The target is a Clan AA aspartic protease.

Target sequence: MAVRVKVRLKALKGKKETIEEIALLNTGYESKEPEIVIPKETAEKLGLWPHLPDGTEVGDYEVGGGGKVRVYYIENCLEIQVLTEDTVSNPILVSAVIMEGEKEVLLSDKSISALQIVLEDAGKGIWRFKKEEKLRKSYSL

Starting nanobody, numbered sequentially along the chain: EVQLVESGGGLVQTGDSLRLSCAASGSSNDIFHMAWFRQAPGKQRELVARVFSDGSTEYADFAKVRFTISRDTAKQTVYLQMSSLRPEDTAVYYCAVKMVFGDYWGQGTQVTVSS

Structure prediction before any mutation:
Amino acid sequence: MAVRVKVRLKALKGKKETIEEIALLNTGYESKEPEIVIPKETAEKLGLWPHLPDGTEVGDYEVGGGGKVRVYYIENCLEIQVLTEDTVSNPILVSAVIMEGEKEVLLSDKSISALQIVLEDAGKGIWRFKKEEKLRKSYSL
Amino acid sequence: EVQLVESGGGLVQTGDSLRLSCAASGSSNDIFHMAWFRQAPGKQRELVARVFSDGSTEYADFAKVRFTISRDTAKQTVYLQMSSLRPEDTAVYYCAVKMVFGDYWGQGTQVTVSS
Repeated sequence: MAVRVKVRLKALKGKKETIEEIALLNTGYESKEPEIVIPKETAEKLGLWPHLPDGTEVGDYEVGGGGKVRVYYIENCLEIQVLTEDTVSNPILVSAVIMEGEKEVLLSDKSISALQIVLEDAGKGIWRFKKEEKLRKSYSL
Repeated sequence: EVQLVESGGGLVQTGDSLRLSCAASGSSNDIFHMAWFRQAPGKQRELVARVFSDGSTEYADFAKVRFTISRDTAKQTVYLQMSSLRPEDTAVYYCAVKMVFGDYWGQGTQVTVSS
């Protein structure tokens, strides 16, 4: 079972919209700084697509089977917070990778850590905030 | 695996010029930006300059008059042309590369500027 959390995304560039999304915690998504992957649809809701902010970098990423997908990197463009039934996490600054073909918001390992998320039992979808004992379950739709 | 090989450092005198090079190899994925950082003894590592995939640049205040960053996309190589060097430019200079899902650093090259 994968761990999903509800998040608030606030764009700091472009039209600067604020939205809520479901994000997948992906510990195999390693980054040096806090970073998230977002679908094109999510970027559009945030006002970051199709009018990309100045400084956006464009490239191709090689995927399995030798194919390539177009990606767009926007440095330090979003604040993200985890929303739960009883609390909202402190916002953190993240960079965004807009990835063609992606369907979910994905959080990198550094984003998970910066949001103070501890995975207690990822196979059962159980997590908590780092300074809390309260166990929480993966968000279900 | 991405590898970064820096070269061009050395001992020079105040007022001299140096050109640093850094070649990236080992990946078929596109490089977003390439950068030079420096770290003097006892100080935090600081950005010197960045060059983005579209050719635009960003410089630290201390560098923007005296230093020029450039890249050769075909060779996956970034350069730092340093002019009018001063003793306070003495540091280890590090090459850095941002790729889609990775940040990579070189081992560093020493630049020493004597009076």

All structures here, and the binding outcomes drawn from them, are computed rather than measured.

## Trial 1

We begin with F52L, in the binder's CDR2, where Phe52 rests against the target's Glu57. The edit is predicted to improve binding, and this design becomes the current lead. Leucine keeps that contact and adds target Gly55, so it may fit this surface better than a flat ring.

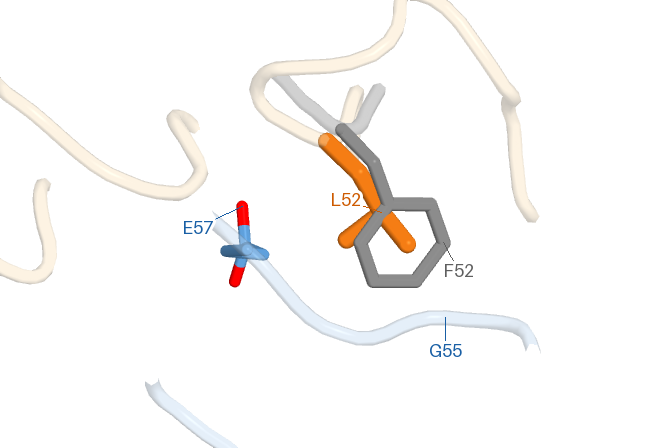
F52L beside target Gly55 and Glu57, with the old side chain gray, the new one orange and target residues blue. In every panel, a dashed line is a polar contact in that particular model; the text goes by what most predictions agree on, which may be fewer bonds.

## Trial 2

Next comes D30Y+R50K. In CDR1, Asp30 touches target Gly59 and hydrogen bonds to the backbone of Asp60, close to its like charge. In CDR2, Arg50 forms a salt bridge with target Glu75.

We expect a weaker binder, so the current lead stands. Lysine preserves the bridge, while tyrosine retains only the Gly59 contact. The lost hydrogen bonds may matter, though neither edit is tested alone.

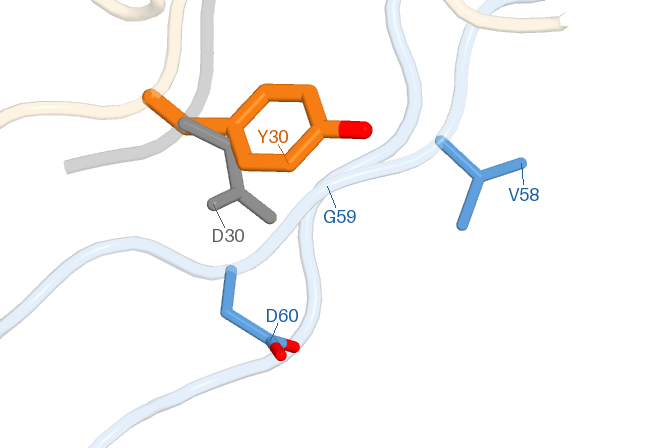
D30Y near target Val58, Gly59 and Asp60.

## Trial 3

N29S+F32G changes two CDR1 residues. Asn29 touches target Tyr61 and hydrogen bonds to the Glu62 backbone, while Phe32 lies against target Glu57, Val58, Val71 and Tyr73.

By the model, this variant is far less likely to bind. It has no reliable placement on the target. Removing the ring could leave a gap, but either edit may contribute.

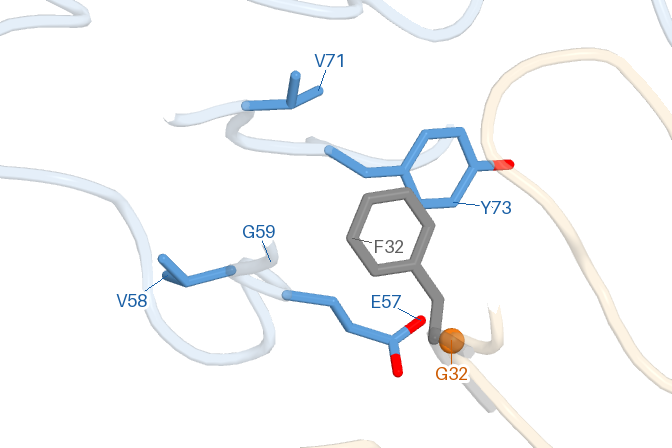
F32G, overlaid on the current lead's pose, with target Glu57, Val58, Val71 and Tyr73.

## Trial 4

D30L+R50D revisits the binder's hydrogen bonds to target Asp60 and its salt bridge with Glu75. The pair is predicted to impair binding severely, and no convincing complex emerges. Aspartate at binder position 50 could repel Glu75, although we cannot separate that from the leucine's effect.

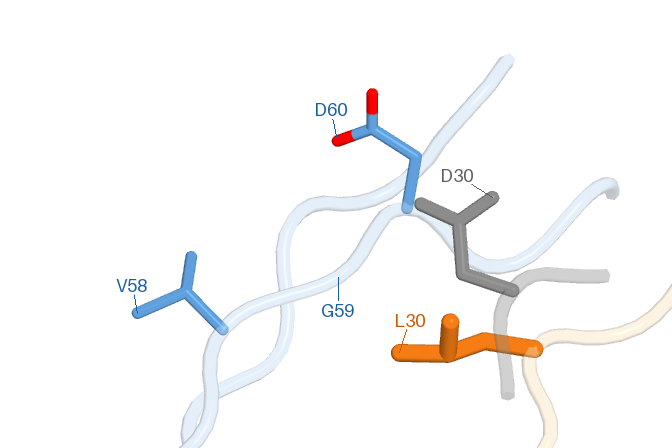
D30L alongside target Val58, Gly59 and Asp60.

## Trial 5

F32M+L52T replaces the ring beside target Val71 and Tyr73, and the leucine touching target Gly55 and Glu57. A much weaker binder is expected. Its position is too uncertain to read contacts from, but disturbing two neighbors of Glu57 together may loosen the packing.

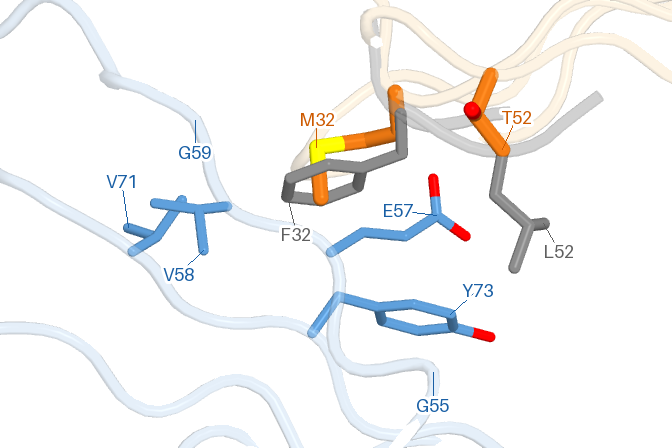
F32M+L52T with target Gly55, Glu57, Val71 and Tyr73.

## Trial 6

Now take F32V+F101I. Phe32 meets the target patch around Tyr73, while Phe101, in CDR3, nestles among target Tyr29, Val37, Tyr61 and Met99. Binding becomes far less likely, by the model. No dependable arrangement appears; perhaps these shorter, branched side chains fit one or both sites poorly.

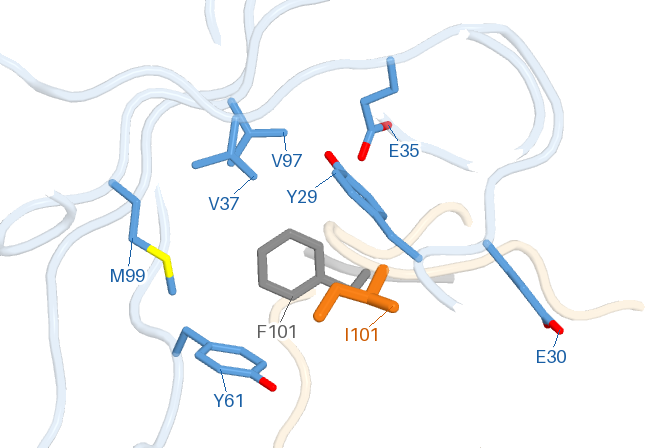
F101I, superimposed on the current lead's pose, amid target Tyr29, Val37, Tyr61 and Met99.

## Trial 7

F32I changes only the binder ring that contacts target Glu57, Val58, Val71 and Tyr73. This alone is predicted to impair binding greatly, leaving the complex unresolved. Being hydrophobic is apparently not enough here. Isoleucine branches right beside the backbone, and that shape may be awkward.

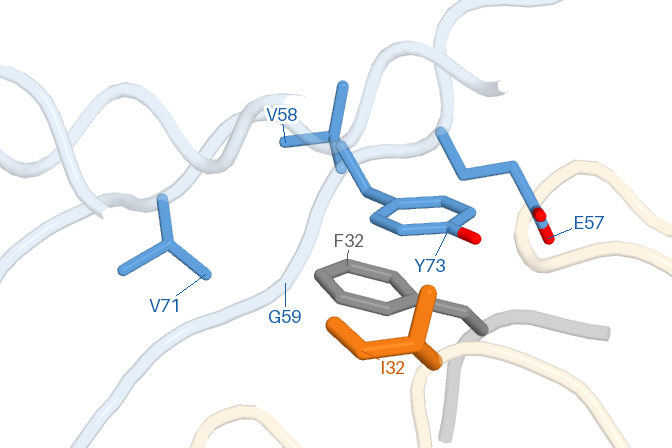
F32I facing target Glu57, Val58, Val71 and Tyr73.

## Trial 8

F32Y+F101I adds a hydroxyl to the ring by target Tyr73 and replaces the ring by target Val37 and Met99. We expect a far weaker binder, and the model cannot place it with confidence. The hydroxyl may be hard to accommodate, or the loss of binder Phe101 may dominate.

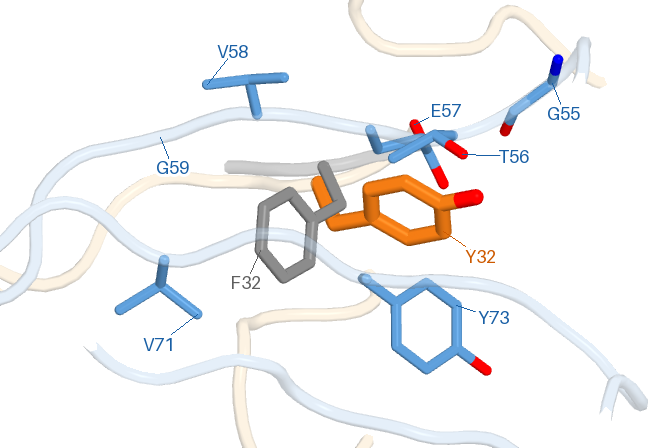
F32Y, laid onto the current lead's pose, near target Glu57, Val58, Val71 and Tyr73.

## Trial 9

L52A+F101Y shortens the leucine against target Gly55 and Glu57, and modifies the ring among target Tyr29, Val37, Tyr61 and Met99.

The model finds this design less likely to bind. Alanine keeps Glu57 but loses Gly55, while tyrosine retains the ring's partners. Reduced packing or a hydroxyl in largely nonpolar surroundings could be responsible.

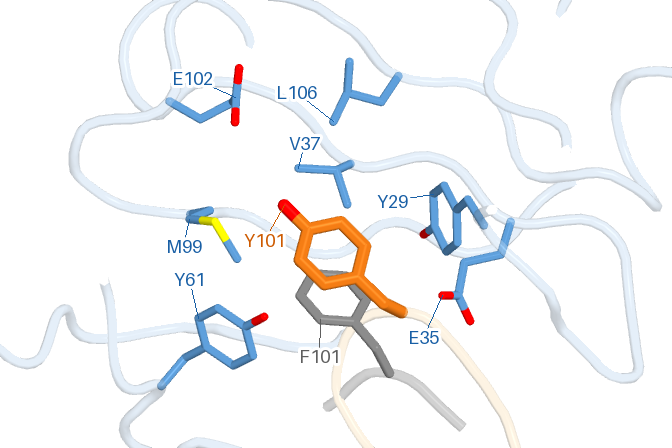
F101Y among target Tyr29, Val37, Tyr61 and Met99.

## Trial 10

What about F101L alone, at that same cluster of target Tyr29, Val37, Tyr61 and Met99? It is predicted to impair binding. Leucine no longer reaches Val37, although binder Val100 picks up target Gly59. Phenylalanine probably fills this hydrophobic site more completely.

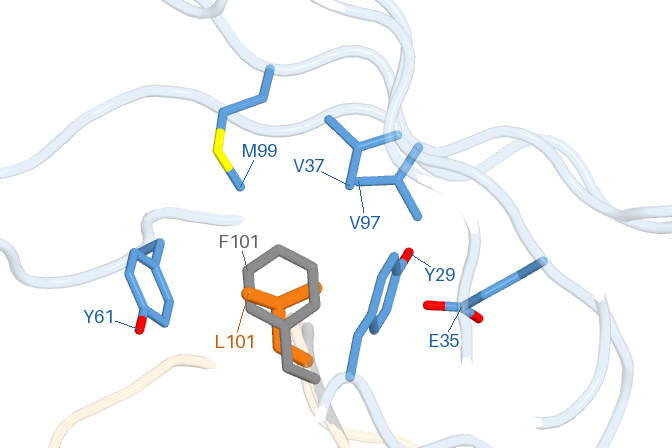
F101L with target Tyr29, Val37, Tyr61 and Met99.

## Trial 11

F32V+L52I alters both hydrophobic binder residues at target Glu57, one also touching Tyr73 and the other Gly55. The expected result is a much weaker binder, with no trustworthy contacts to inspect. Valine branches like the isoleucine of trial 7, suggesting a similar problem at position 32, though L52I may contribute.

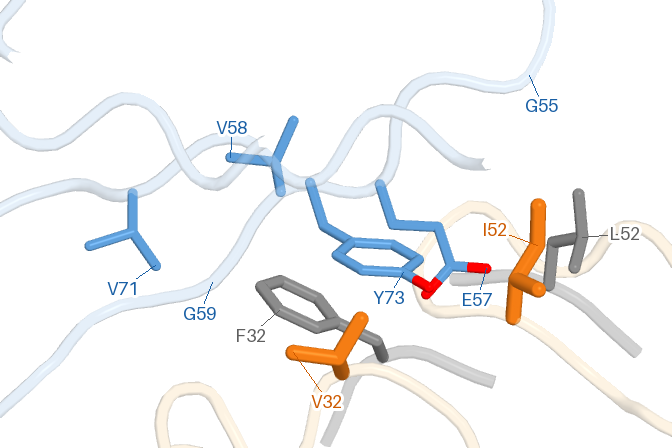
F32V+L52I beside target Gly55, Glu57, Val71 and Tyr73.

## Trial 12

We turn to S28G+V100T. Ser28, in CDR1, hydrogen bonds to target Glu62, and Val100, in CDR3, leans on target Tyr61 and Val71.

Together the edits are predicted to impair binding. Glycine makes no lasting contact, while threonine keeps valine's partners. The cost may come from the missing hydrogen bond, the added polarity at position 100, or both.

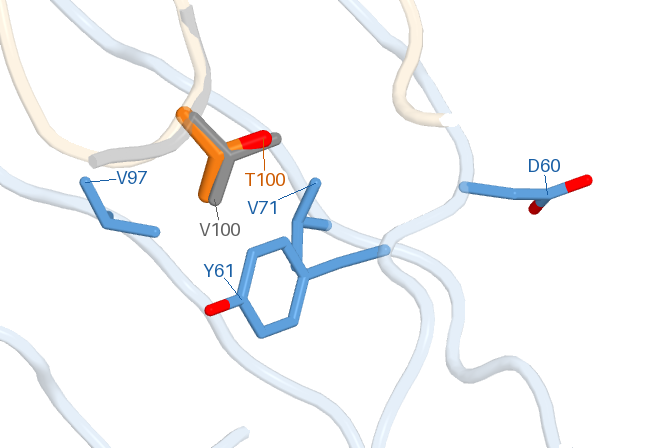
V100T next to target Tyr61 and Val71.

## Trial 13

K98D reverses a charge in CDR3, where Lys98 forms a salt bridge with target Glu35 and lies along Tyr73. By the model, binding is far less likely, and no clear bound position emerges. Plausibly, an attraction to Glu35 has become a repulsion.

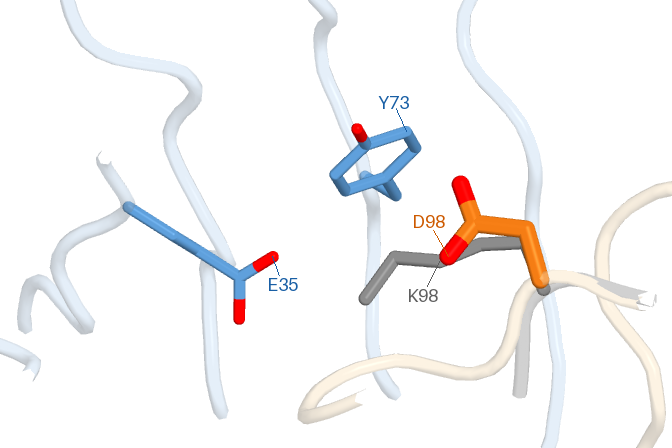
K98D, overlaid on the current lead's pose, with target Glu35 and Tyr73.

## Trial 14

K98M gives the same position, between target Glu35 and Tyr73, a long, neutral side chain. This too is expected to be a far weaker binder, again without a reliable placement. Since methionine brings no repulsion, the two trials suggest that the positive charge itself matters.

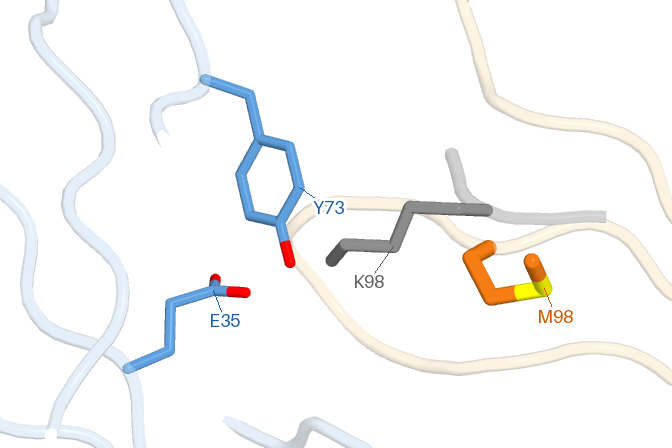
K98M near target Glu35 and Tyr73.

## Trial 15

D30S+F32L replaces the aspartate beside target Gly59 and Asp60, and the ring against target Glu57, Val58, Val71 and Tyr73. The pair is predicted to improve binding and joins F52L in the current lead.

Serine keeps the Gly59 contact and the hydrogen bonds, and now nestles against Asp60 without a like charge. Leucine touches just Glu57 and Tyr73, while binder Ser53 gains packing against Glu57. Relieved repulsion may help, and leucine, branching farther out, may fit where isoleucine does not. Neither edit can be credited alone.

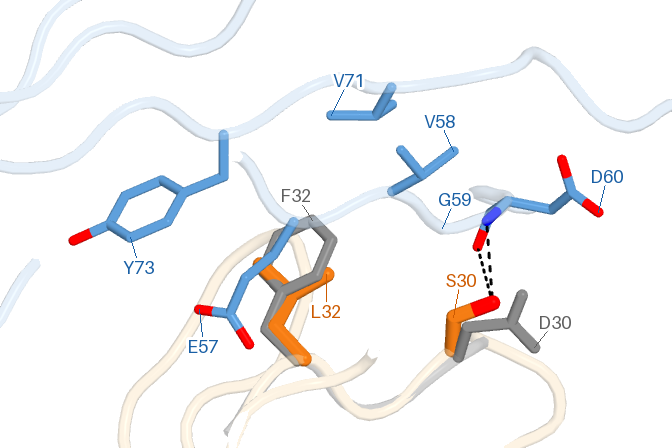
D30S+F32L with target Glu57, Gly59, Asp60 and Tyr73.

## What the predictions favor

The best design carries D30S+F32L+F52L. Its modelled interface is confident, and it is expected to be a much stronger binder than the start.

Final sequence: EVQLVESGGGLVQTGDSLRLSCAASGSSNSILHMAWFRQAPGKQRELVARVLSDGSTEYADFAKVRFTISRDTAKQTVYLQMSSLRPEDTAVYYCAVKMVFGDYWGQGTQVTVSS

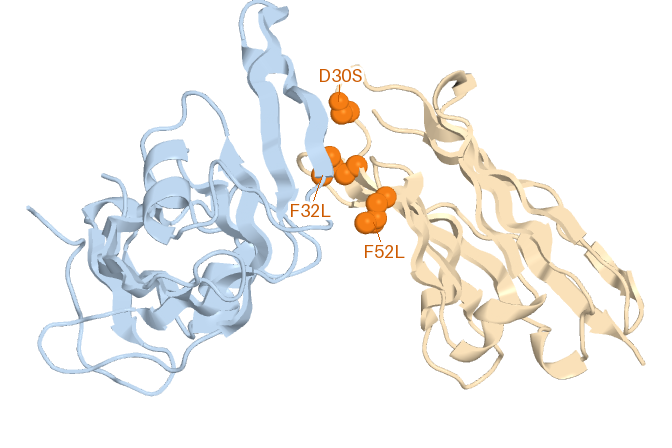
The final complex, with the target pale blue, the binder pale orange and the changed side chains as orange spheres.

Single edits give the clearest lessons. The predictions favor a positive binder Lys98 against target Glu35, an aromatic Phe101 in the target's hydrophobic cluster around Val37, and leucine over phenylalanine at binder position 52, beside target Glu57.

Paired edits more tentatively favor a small, neutral Ser30 along the target's Asp60 backbone, together with Leu32 against target Tyr73. They also support keeping the binder's hydrogen bonding Ser28 and Asn29, nonpolar Val100 and positive Arg50.

The changes to avoid, by the model, are neutralizing or reversing the charge of Lys98, shrinking Phe101, and putting a side chain that branches beside the backbone at position 32.